# Mutating a nanobody against an SPF27 family protein

The target is a pre-mRNA-splicing factor SPF27 family protein from Alkalimarinus.

Target sequence: MTTLHDELKSVSDAIKQQRDEINLQLHLAKGEVKDDLEDLEEKWRQLMDKMSEISQEAESAGRDILESAKELGTQIKEGYERIKAKI

Starting nanobody, numbered sequentially along the chain: QVQLAESGGGLVQPGGSLRLSCSASGGTDDIIYMGWYRQAPGKQRELVASIRLRRDPKTNYADSVKGRFTISRDNVEKRVYLEMNNLKPEDTAVYYCNAWGYFRDYWGQGTQVTVSS

Every structure and binding outcome here is a computer prediction, not a measurement.

## Round 1: Tyr33 to Phe, Trp100 to Arg, Tyr102 to Leu

Problem: Is this variant predicted to bind better than the starting nanobody, worse, or the same?

Solution: Worse. The binder's Tyr33 (CDR1) hydrogen-bonds to target Glu42. In CDR3, Trp100 rests against target Glu41, Glu42 and Arg45, while Tyr102 covers Leu26, Lys34, Leu37, Glu38 and Glu41. The variant cannot be placed reliably. Lost hydroxyls or repulsion from target Arg45 could contribute, but the three mutations cannot be separated.

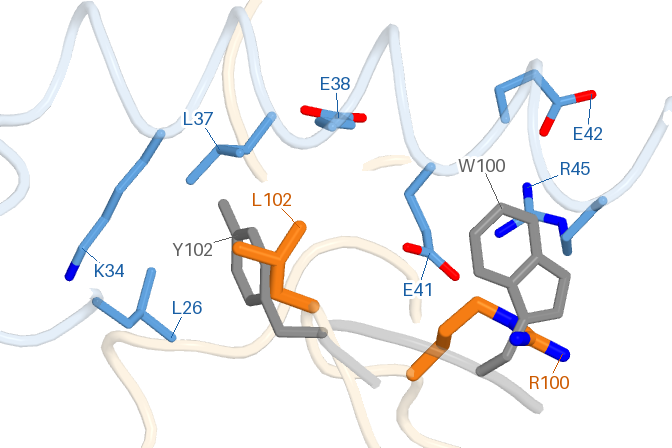
Tyr102 to Leu and Trp100 to Arg near target Leu26, Leu37 and Arg45, with old side chains gray, new ones orange and target residues blue. Throughout, dashed lines are the polar contacts of just the one model drawn; the description keeps to bonds found in a majority of the models.

## Round 2: Ile32 to Phe, Arg55 to Ala

Problem: Do these mutations increase predicted binding, decrease it, or leave it unchanged?

Solution: They decrease it sharply. The binder's Ile32 (CDR1) leans on target Glu38, and its Arg55 (CDR2) forms salt bridges with Asp35, Glu38 and Asp39. No dependable pose emerges. Alanine cannot pair with that acidic cluster, which makes it the likelier culprit.

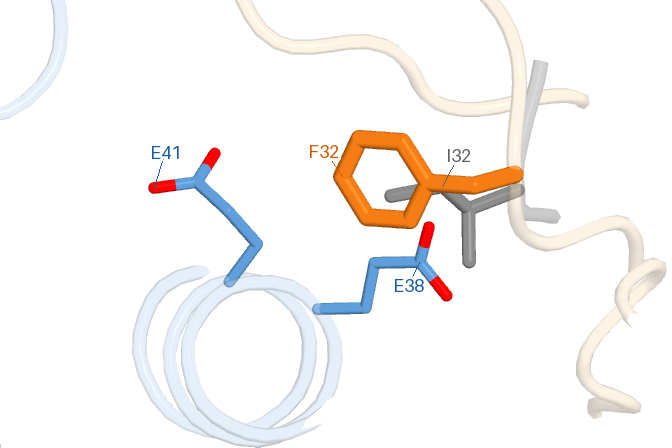
Ile32 to Phe beside target Glu38 and Glu41.

## Round 3: Lys58 to His, Tyr102 to Val

Problem: Is this pair predicted to be beneficial, detrimental or neutral?

Solution: Strongly detrimental. The binder's Lys58 (CDR2) pairs with target Glu42, whereas histidine is shorter and mostly uncharged. Valine has much less reach than Tyr102 toward target Leu26 and Leu37. Either change could explain why the variant's pose is uncertain.

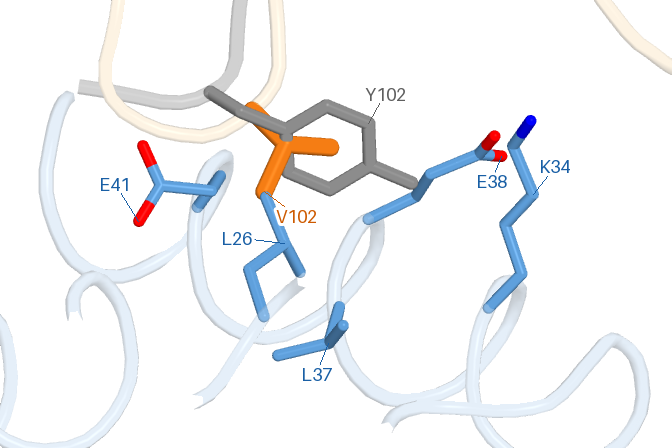
Tyr102 to Val with target Leu26, Lys34, Leu37, Glu38 and Glu41.

## Round 4: Tyr33 to Arg, Asp56 to Ser

Problem: Should this variant be expected to bind worse than the running best?

Solution: Yes, worse. The binder's Asp56 (CDR2) has no lasting target contact, though it may help shape its loop. Arginine could in principle replace Tyr33's hydrogen bond to target Glu42 with a salt bridge, but there is no reliable pose to show one.

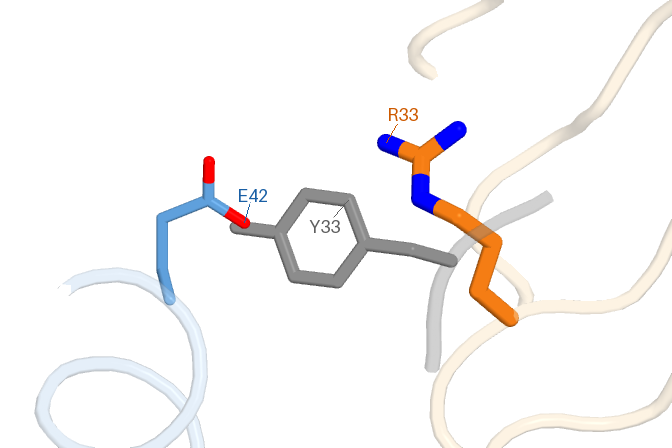
Tyr33 to Arg beside target Glu42.

## Round 5: Trp100 to Gly

Problem: Is the glycine variant predicted to bind better, worse, or the same?

Solution: Better, and it becomes the running best. Glycine gives up tryptophan's packing against target Glu41, Glu42 and Arg45. The binder's Tyr33 also leaves target Glu42, and framework Gln44 loses its hydrogen bond to target Ser52. In exchange, binder Phe103 reaches target Ile22 and makes a backbone hydrogen bond to Glu41. Removing the bulky ring may let CDR3 settle more favorably against the helices.

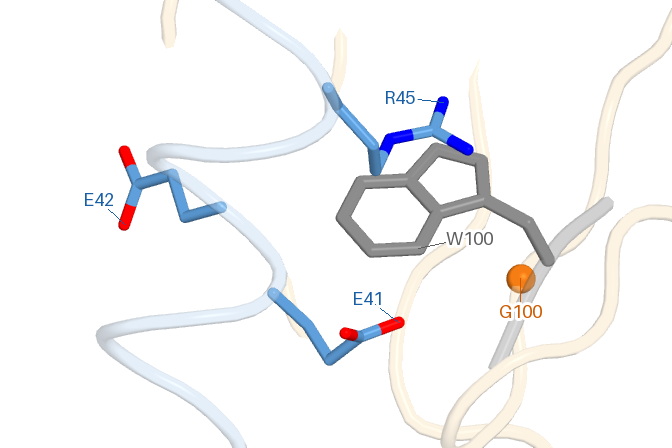
Trp100 to Gly near target Glu41, Glu42 and Arg45.

## Round 6: Ile32 to Ala

Problem: Is predicted binding increased, decreased or unchanged by this CDR1 mutation?

Solution: Greatly decreased. The binder's Ile32 packs against target Glu38, and trimming it to a methyl group is enough to leave the pose uncertain. Glutamate offers nonpolar carbons as well as a charge, so bulk here probably supplies useful packing or supports the loop.

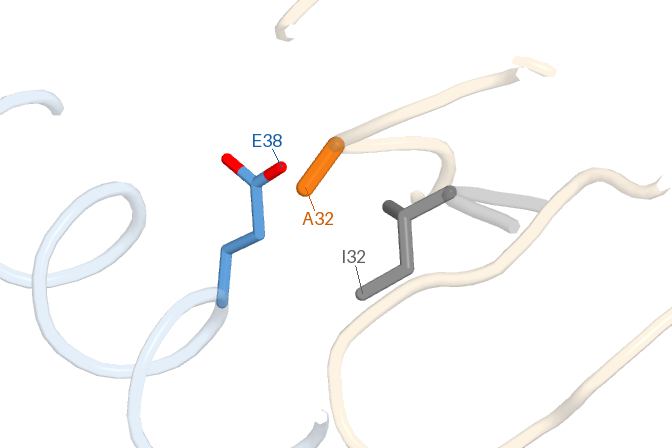
Ile32 to Ala beside target Glu38.

## Round 7: Asn98 to Asp, Phe103 to Gln

Problem: Which label fits the prediction for these CDR3 mutations: beneficial, detrimental or neutral?

Solution: Detrimental, by a wide margin. The binder's Asn98 has no stable contact in the running best, but Phe103 lies against target Arg19, Ile22, Asn23, Leu26 and Glu41. The variant has no trustworthy pose. Polar glutamine probably suits this partly hydrophobic patch poorly, although the added charge at 98 may also matter.

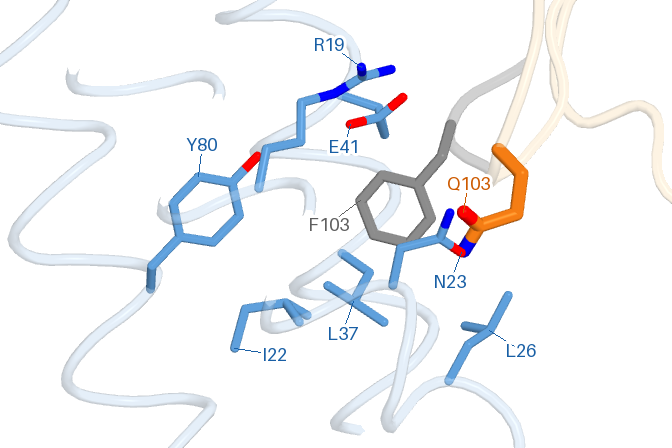
Phe103 to Gln, laid onto the earlier design's pose, near target Arg19, Ile22, Asn23 and Leu26.

## Round 8: Ile32 to Ala, Arg54 to Lys

Problem: Is this variant expected to bind less well than the running best?

Solution: Yes, far less well. The binder's Ile32 touches target Glu38, and Arg54 (CDR2) bridges Asp35 and Glu38. Lysine keeps the charge but lacks arginine's broad hydrogen-bonding tip. The pose is again unresolved, but Ala32 does that alone, so little can be concluded about lysine.

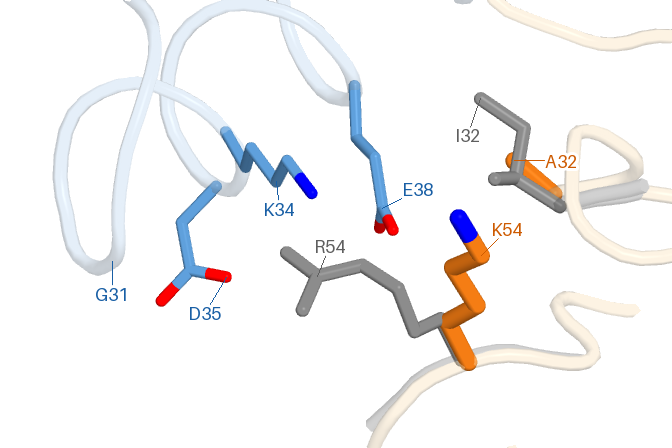
Arg54 to Lys and Ile32 to Ala, laid onto the earlier design's pose, near target Asp35 and Glu38.

## Round 9: Gly101 to Ala, Tyr102 to Arg, Phe103 to Pro

Problem: Is this CDR3 variant predicted to bind better, worse, or the same?

Solution: Much worse. The binder's Gly101 only grazes target Glu41, but Tyr102 and Phe103 together cover Ile22, Leu26 and Leu37. No convincing pose is found. Both rings disappear, a charge arrives near the leucines, and proline restricts the backbone, so several causes are plausible.

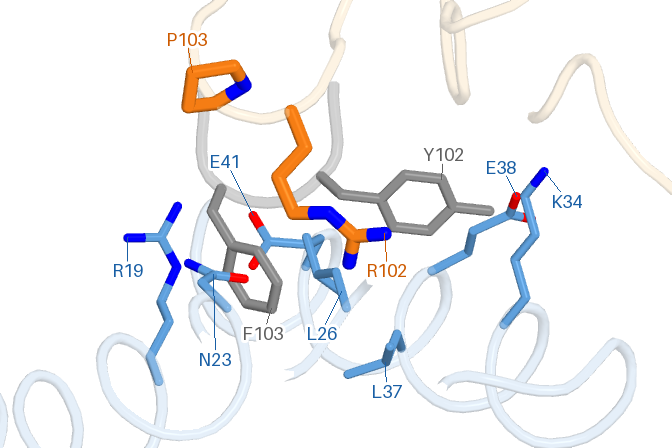
Tyr102 to Arg and Phe103 to Pro near target Asn23, Leu26, Leu37 and Glu41.

## Round 10: Arg54 to Tyr, Arg55 to His, Phe103 to Trp

Problem: Does predicted binding rise, fall or hold steady with these mutations?

Solution: It falls steeply, and the pose becomes unreliable. The binder's two arginines pair with target Asp35, Glu38 and Asp39, and neither replacement offers a dependable positive charge. Tryptophan might also crowd Phe103's site by target Ile22 and Leu26, but it is not tested alone.

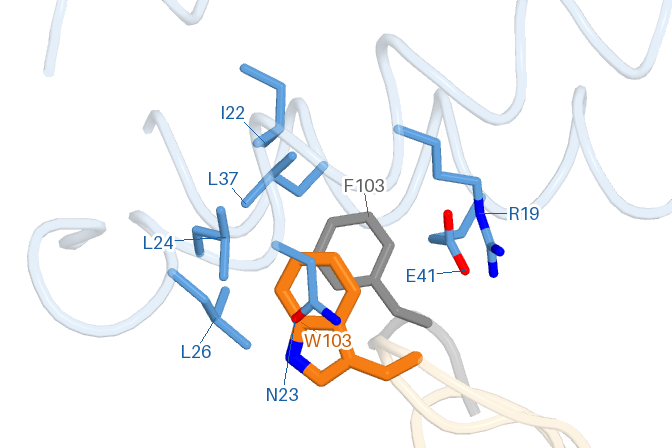
Phe103 to Trp, laid onto the earlier design's pose, near target Ile22, Asn23, Leu26 and Leu37.

## Round 11: Gly100 to Asp, Tyr102 to Gln

Problem: Is the predicted effect beneficial, detrimental or neutral?

Solution: Heavily detrimental. The binder's Gly100 makes no persistent contact, while Tyr102 covers target Leu26 and Leu37 and now hydrogen-bonds to Glu38. The variant's placement is uncertain. Aspartate may be repelled by target Glu41, and glutamine may be too polar for the leucines.

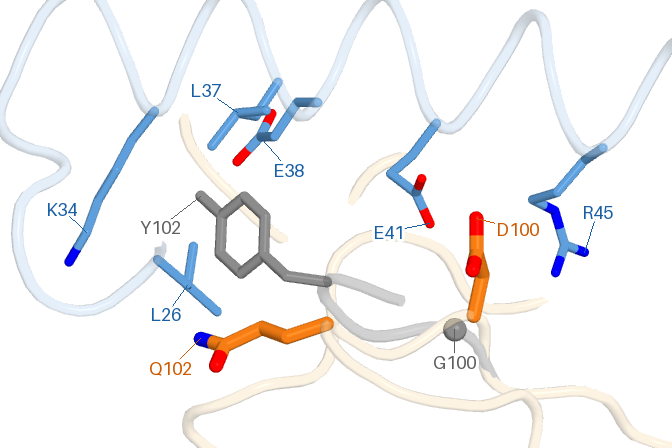
Tyr102 to Gln and Gly100 to Asp, laid onto the earlier design's pose, near target Leu26, Leu37, Glu41 and Arg45.

## Round 12: Ile32 to Phe, Gly101 to Glu, Tyr102 to Leu

Problem: Should this variant be expected to bind worse than the running best?

Solution: No, it is predicted to bind better, and all three mutations carry forward. The binder's Phe32 extends isoleucine's packing from target Glu38 to Glu41. Leu102 loses the hydrogen bond to Glu38 but still covers Leu26, Lys34, Leu37 and Glu38. Glu101, like glycine, just brushes Glu41, and binder Tyr33 gains a hydrogen bond to target Arg45.

No single mutation can take the credit. Phe32 and Leu102 both appear in earlier losing variants, so those results probably reflect their companions or the Trp100 background.

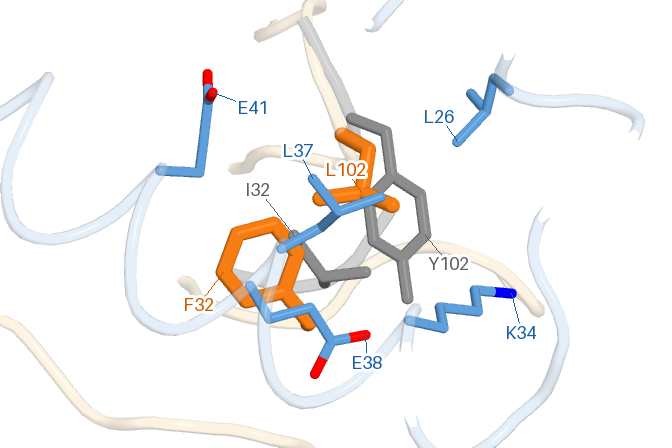
Tyr102 to Leu and Ile32 to Phe with target Leu26, Leu37, Glu38 and Glu41.

## Round 13: Tyr33 to Val, Asp105 to Glu

Problem: Is this variant predicted to bind better, worse, or the same?

Solution: Better, so it becomes the running best. The binder's Val33 still packs against target Arg45, without tyrosine's hydrogen bond. In CDR3, Glu105 forms a salt bridge with that arginine where Asp105 had no stable contact, plausibly thanks to its extra carbon. Binder Phe32 adds target Glu42, while Leu102 lets go of Lys34. The gain belongs to the pair.

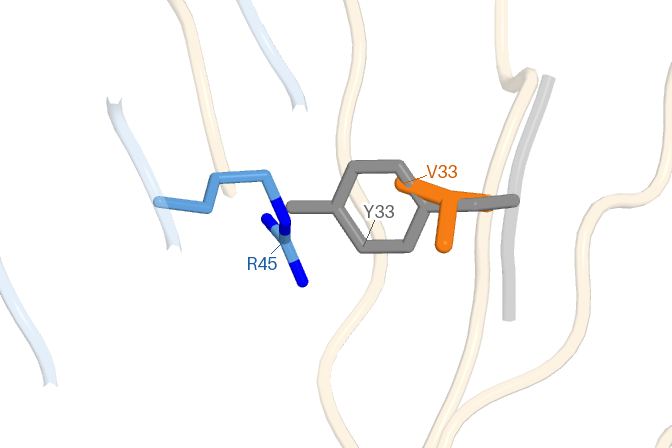
Tyr33 to Val beside target Arg45.

## Round 14: Phe32 to Tyr, Gly100 to Tyr, Glu105 to Gln

Problem: Is predicted binding increased, decreased or unchanged?

Solution: Decreased. The binder's Tyr32 hydrogen-bonds to target Arg45 and keeps Glu38, but gives up Glu41 and Glu42. Tyr100 packs against Arg45, which binder Val33 no longer does, and neutral Gln105 loses the salt bridge. Framework Tyr37 also parts from target Asp49. The new contacts apparently fail to repay these losses.

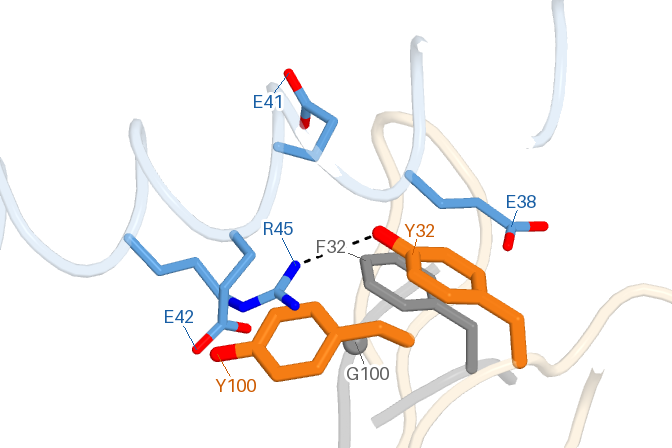
Phe32 to Tyr and Gly100 to Tyr near target Glu38, Glu41, Glu42 and Arg45.

## Round 15: Leu53 to Met

Problem: Is this CDR2 mutation predicted to be beneficial, detrimental or neutral?

Solution: About neutral, and the running best keeps leucine. Neither side chain has a lasting target contact, which fits tolerance of a similar hydrophobic residue. The binder's Phe32 and Lys58 lose their contacts with target Glu42, with little predicted effect.

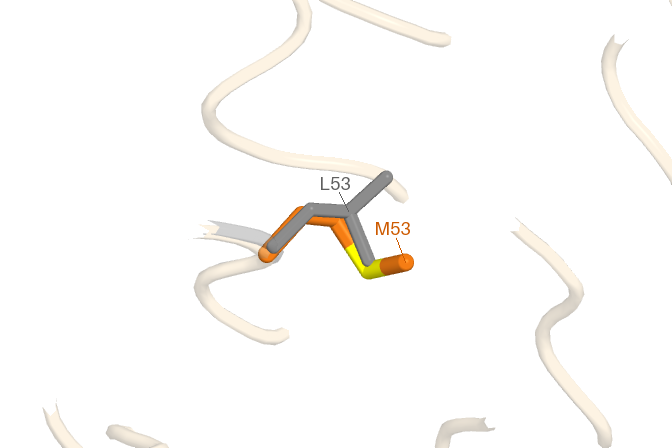
Leu53 to Met, with no target residue close enough to draw.

## Round 16: Arg55 to Lys, Leu102 to Tyr

Problem: Would this variant be expected to bind worse than the running best?

Solution: Yes, far worse. The binder's Arg55 packs against target Asp35 and bridges Glu38 and Asp39, whereas lysine keeps only Asp39. Neighboring Arg54 loses its bridge to Asp35 too. Tyr102 keeps leucine's contacts and regains target Lys34, including a hydrogen bond to its backbone. Since earlier running bests carry Tyr102, the thinner salt-bridge network is the likelier cause.

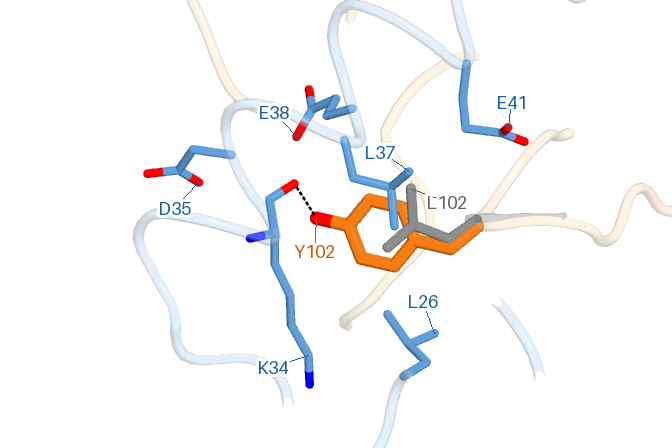
Leu102 to Tyr with target Leu26, Lys34, Leu37 and Glu38.

## Round 17: Arg52 to Asn

Problem: Is this CDR2 variant predicted to bind better, worse, or the same?

Solution: Much worse. The binder's Arg52 forms a salt bridge with target Glu42, which short, neutral asparagine hardly reaches. Binder Arg54 picks up Asp39 and Glu42 but stops packing against Glu38, and Arg55 loses its hold on Asp35 and Glu38. Two arginines seemingly cannot cover the acidic surface as three do.

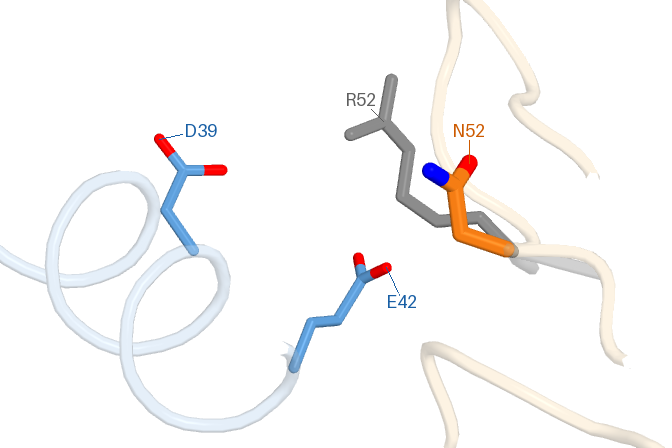
Arg52 to Asn near target Asp39 and Glu42.

## Round 18: Phe32 to Asn, Arg55 to Asp

Problem: Do these mutations raise predicted binding, lower it, or leave it unchanged?

Solution: They lower it greatly, leaving no credible pose. Asparagine lacks the ring that binder Phe32 lays across target Glu38, Glu41 and Glu42. Aspartate replaces Arg55's attraction to Glu38 and Asp39 with likely repulsion. Both may contribute.

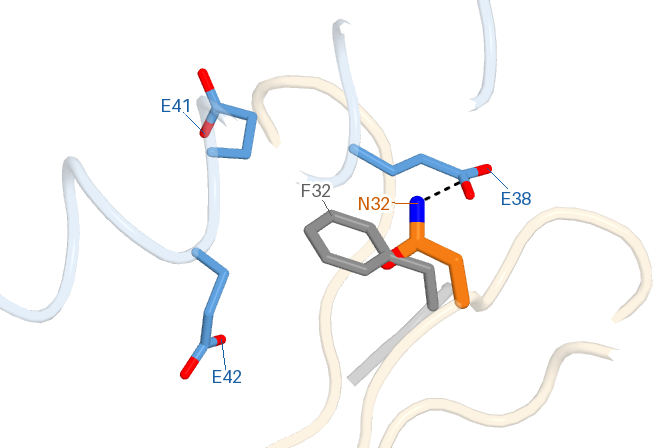
Phe32 to Asn near target Glu38, Glu41 and Glu42.

## The overall best design

The round 13 design is the overall best, with a confidently modelled interface and far better predicted binding than the start. It carries Ile32 to Phe, Tyr33 to Val, Trp100 to Gly, Gly101 to Glu, Tyr102 to Leu and Asp105 to Glu.

Final sequence: QVQLAESGGGLVQPGGSLRLSCSASGGTDDIFVMGWYRQAPGKQRELVASIRLRRDPKTNYADSVKGRFTISRDNVEKRVYLEMNNLKPEDTAVYYCNAGELFREYWGQGTQVTVSS

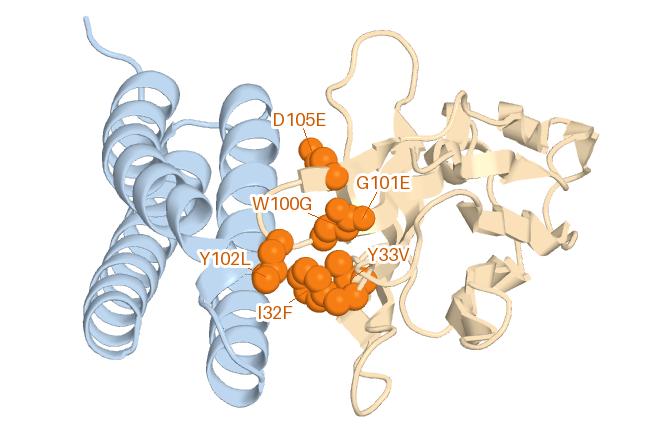
The final complex, with the target pale blue, the binder pale orange and side chains that differ from the start as orange spheres.

## What this target wants from a binder

The predictions favor positive charge in CDR2, with Arg52, Arg54, Arg55 and Lys58 facing target Asp35, Glu38, Asp39 and Glu42. Every variant altering one of these fares worse, even with lysine for arginine, though only Arg52 is tested alone.

They also favor hydrophobic packing: binder Phe32 across target Glu38, Glu41 and Glu42, Leu102 against Leu26 and Leu37, and Phe103 against Arg19, Ile22, Asn23 and Leu26. Glycine is the preferred residue tried at binder position 100.

Target Arg45 is met by the binder's Val33 through packing, Asn98 through a hydrogen bond and Glu105 through a salt bridge. In the framework, Tyr37, Gln44 and the binder's own Arg45 hydrogen-bond to target Asp49, Gln56 and Ser52 respectively, and none is varied.

The predictions argue against removing CDR2's positive charges, shrinking position 32 and placing bulk at 100. Less directly, since those mutations come in combinations, they discourage replacing the hydrophobic residues at 102 and 103 with small or strongly polar ones.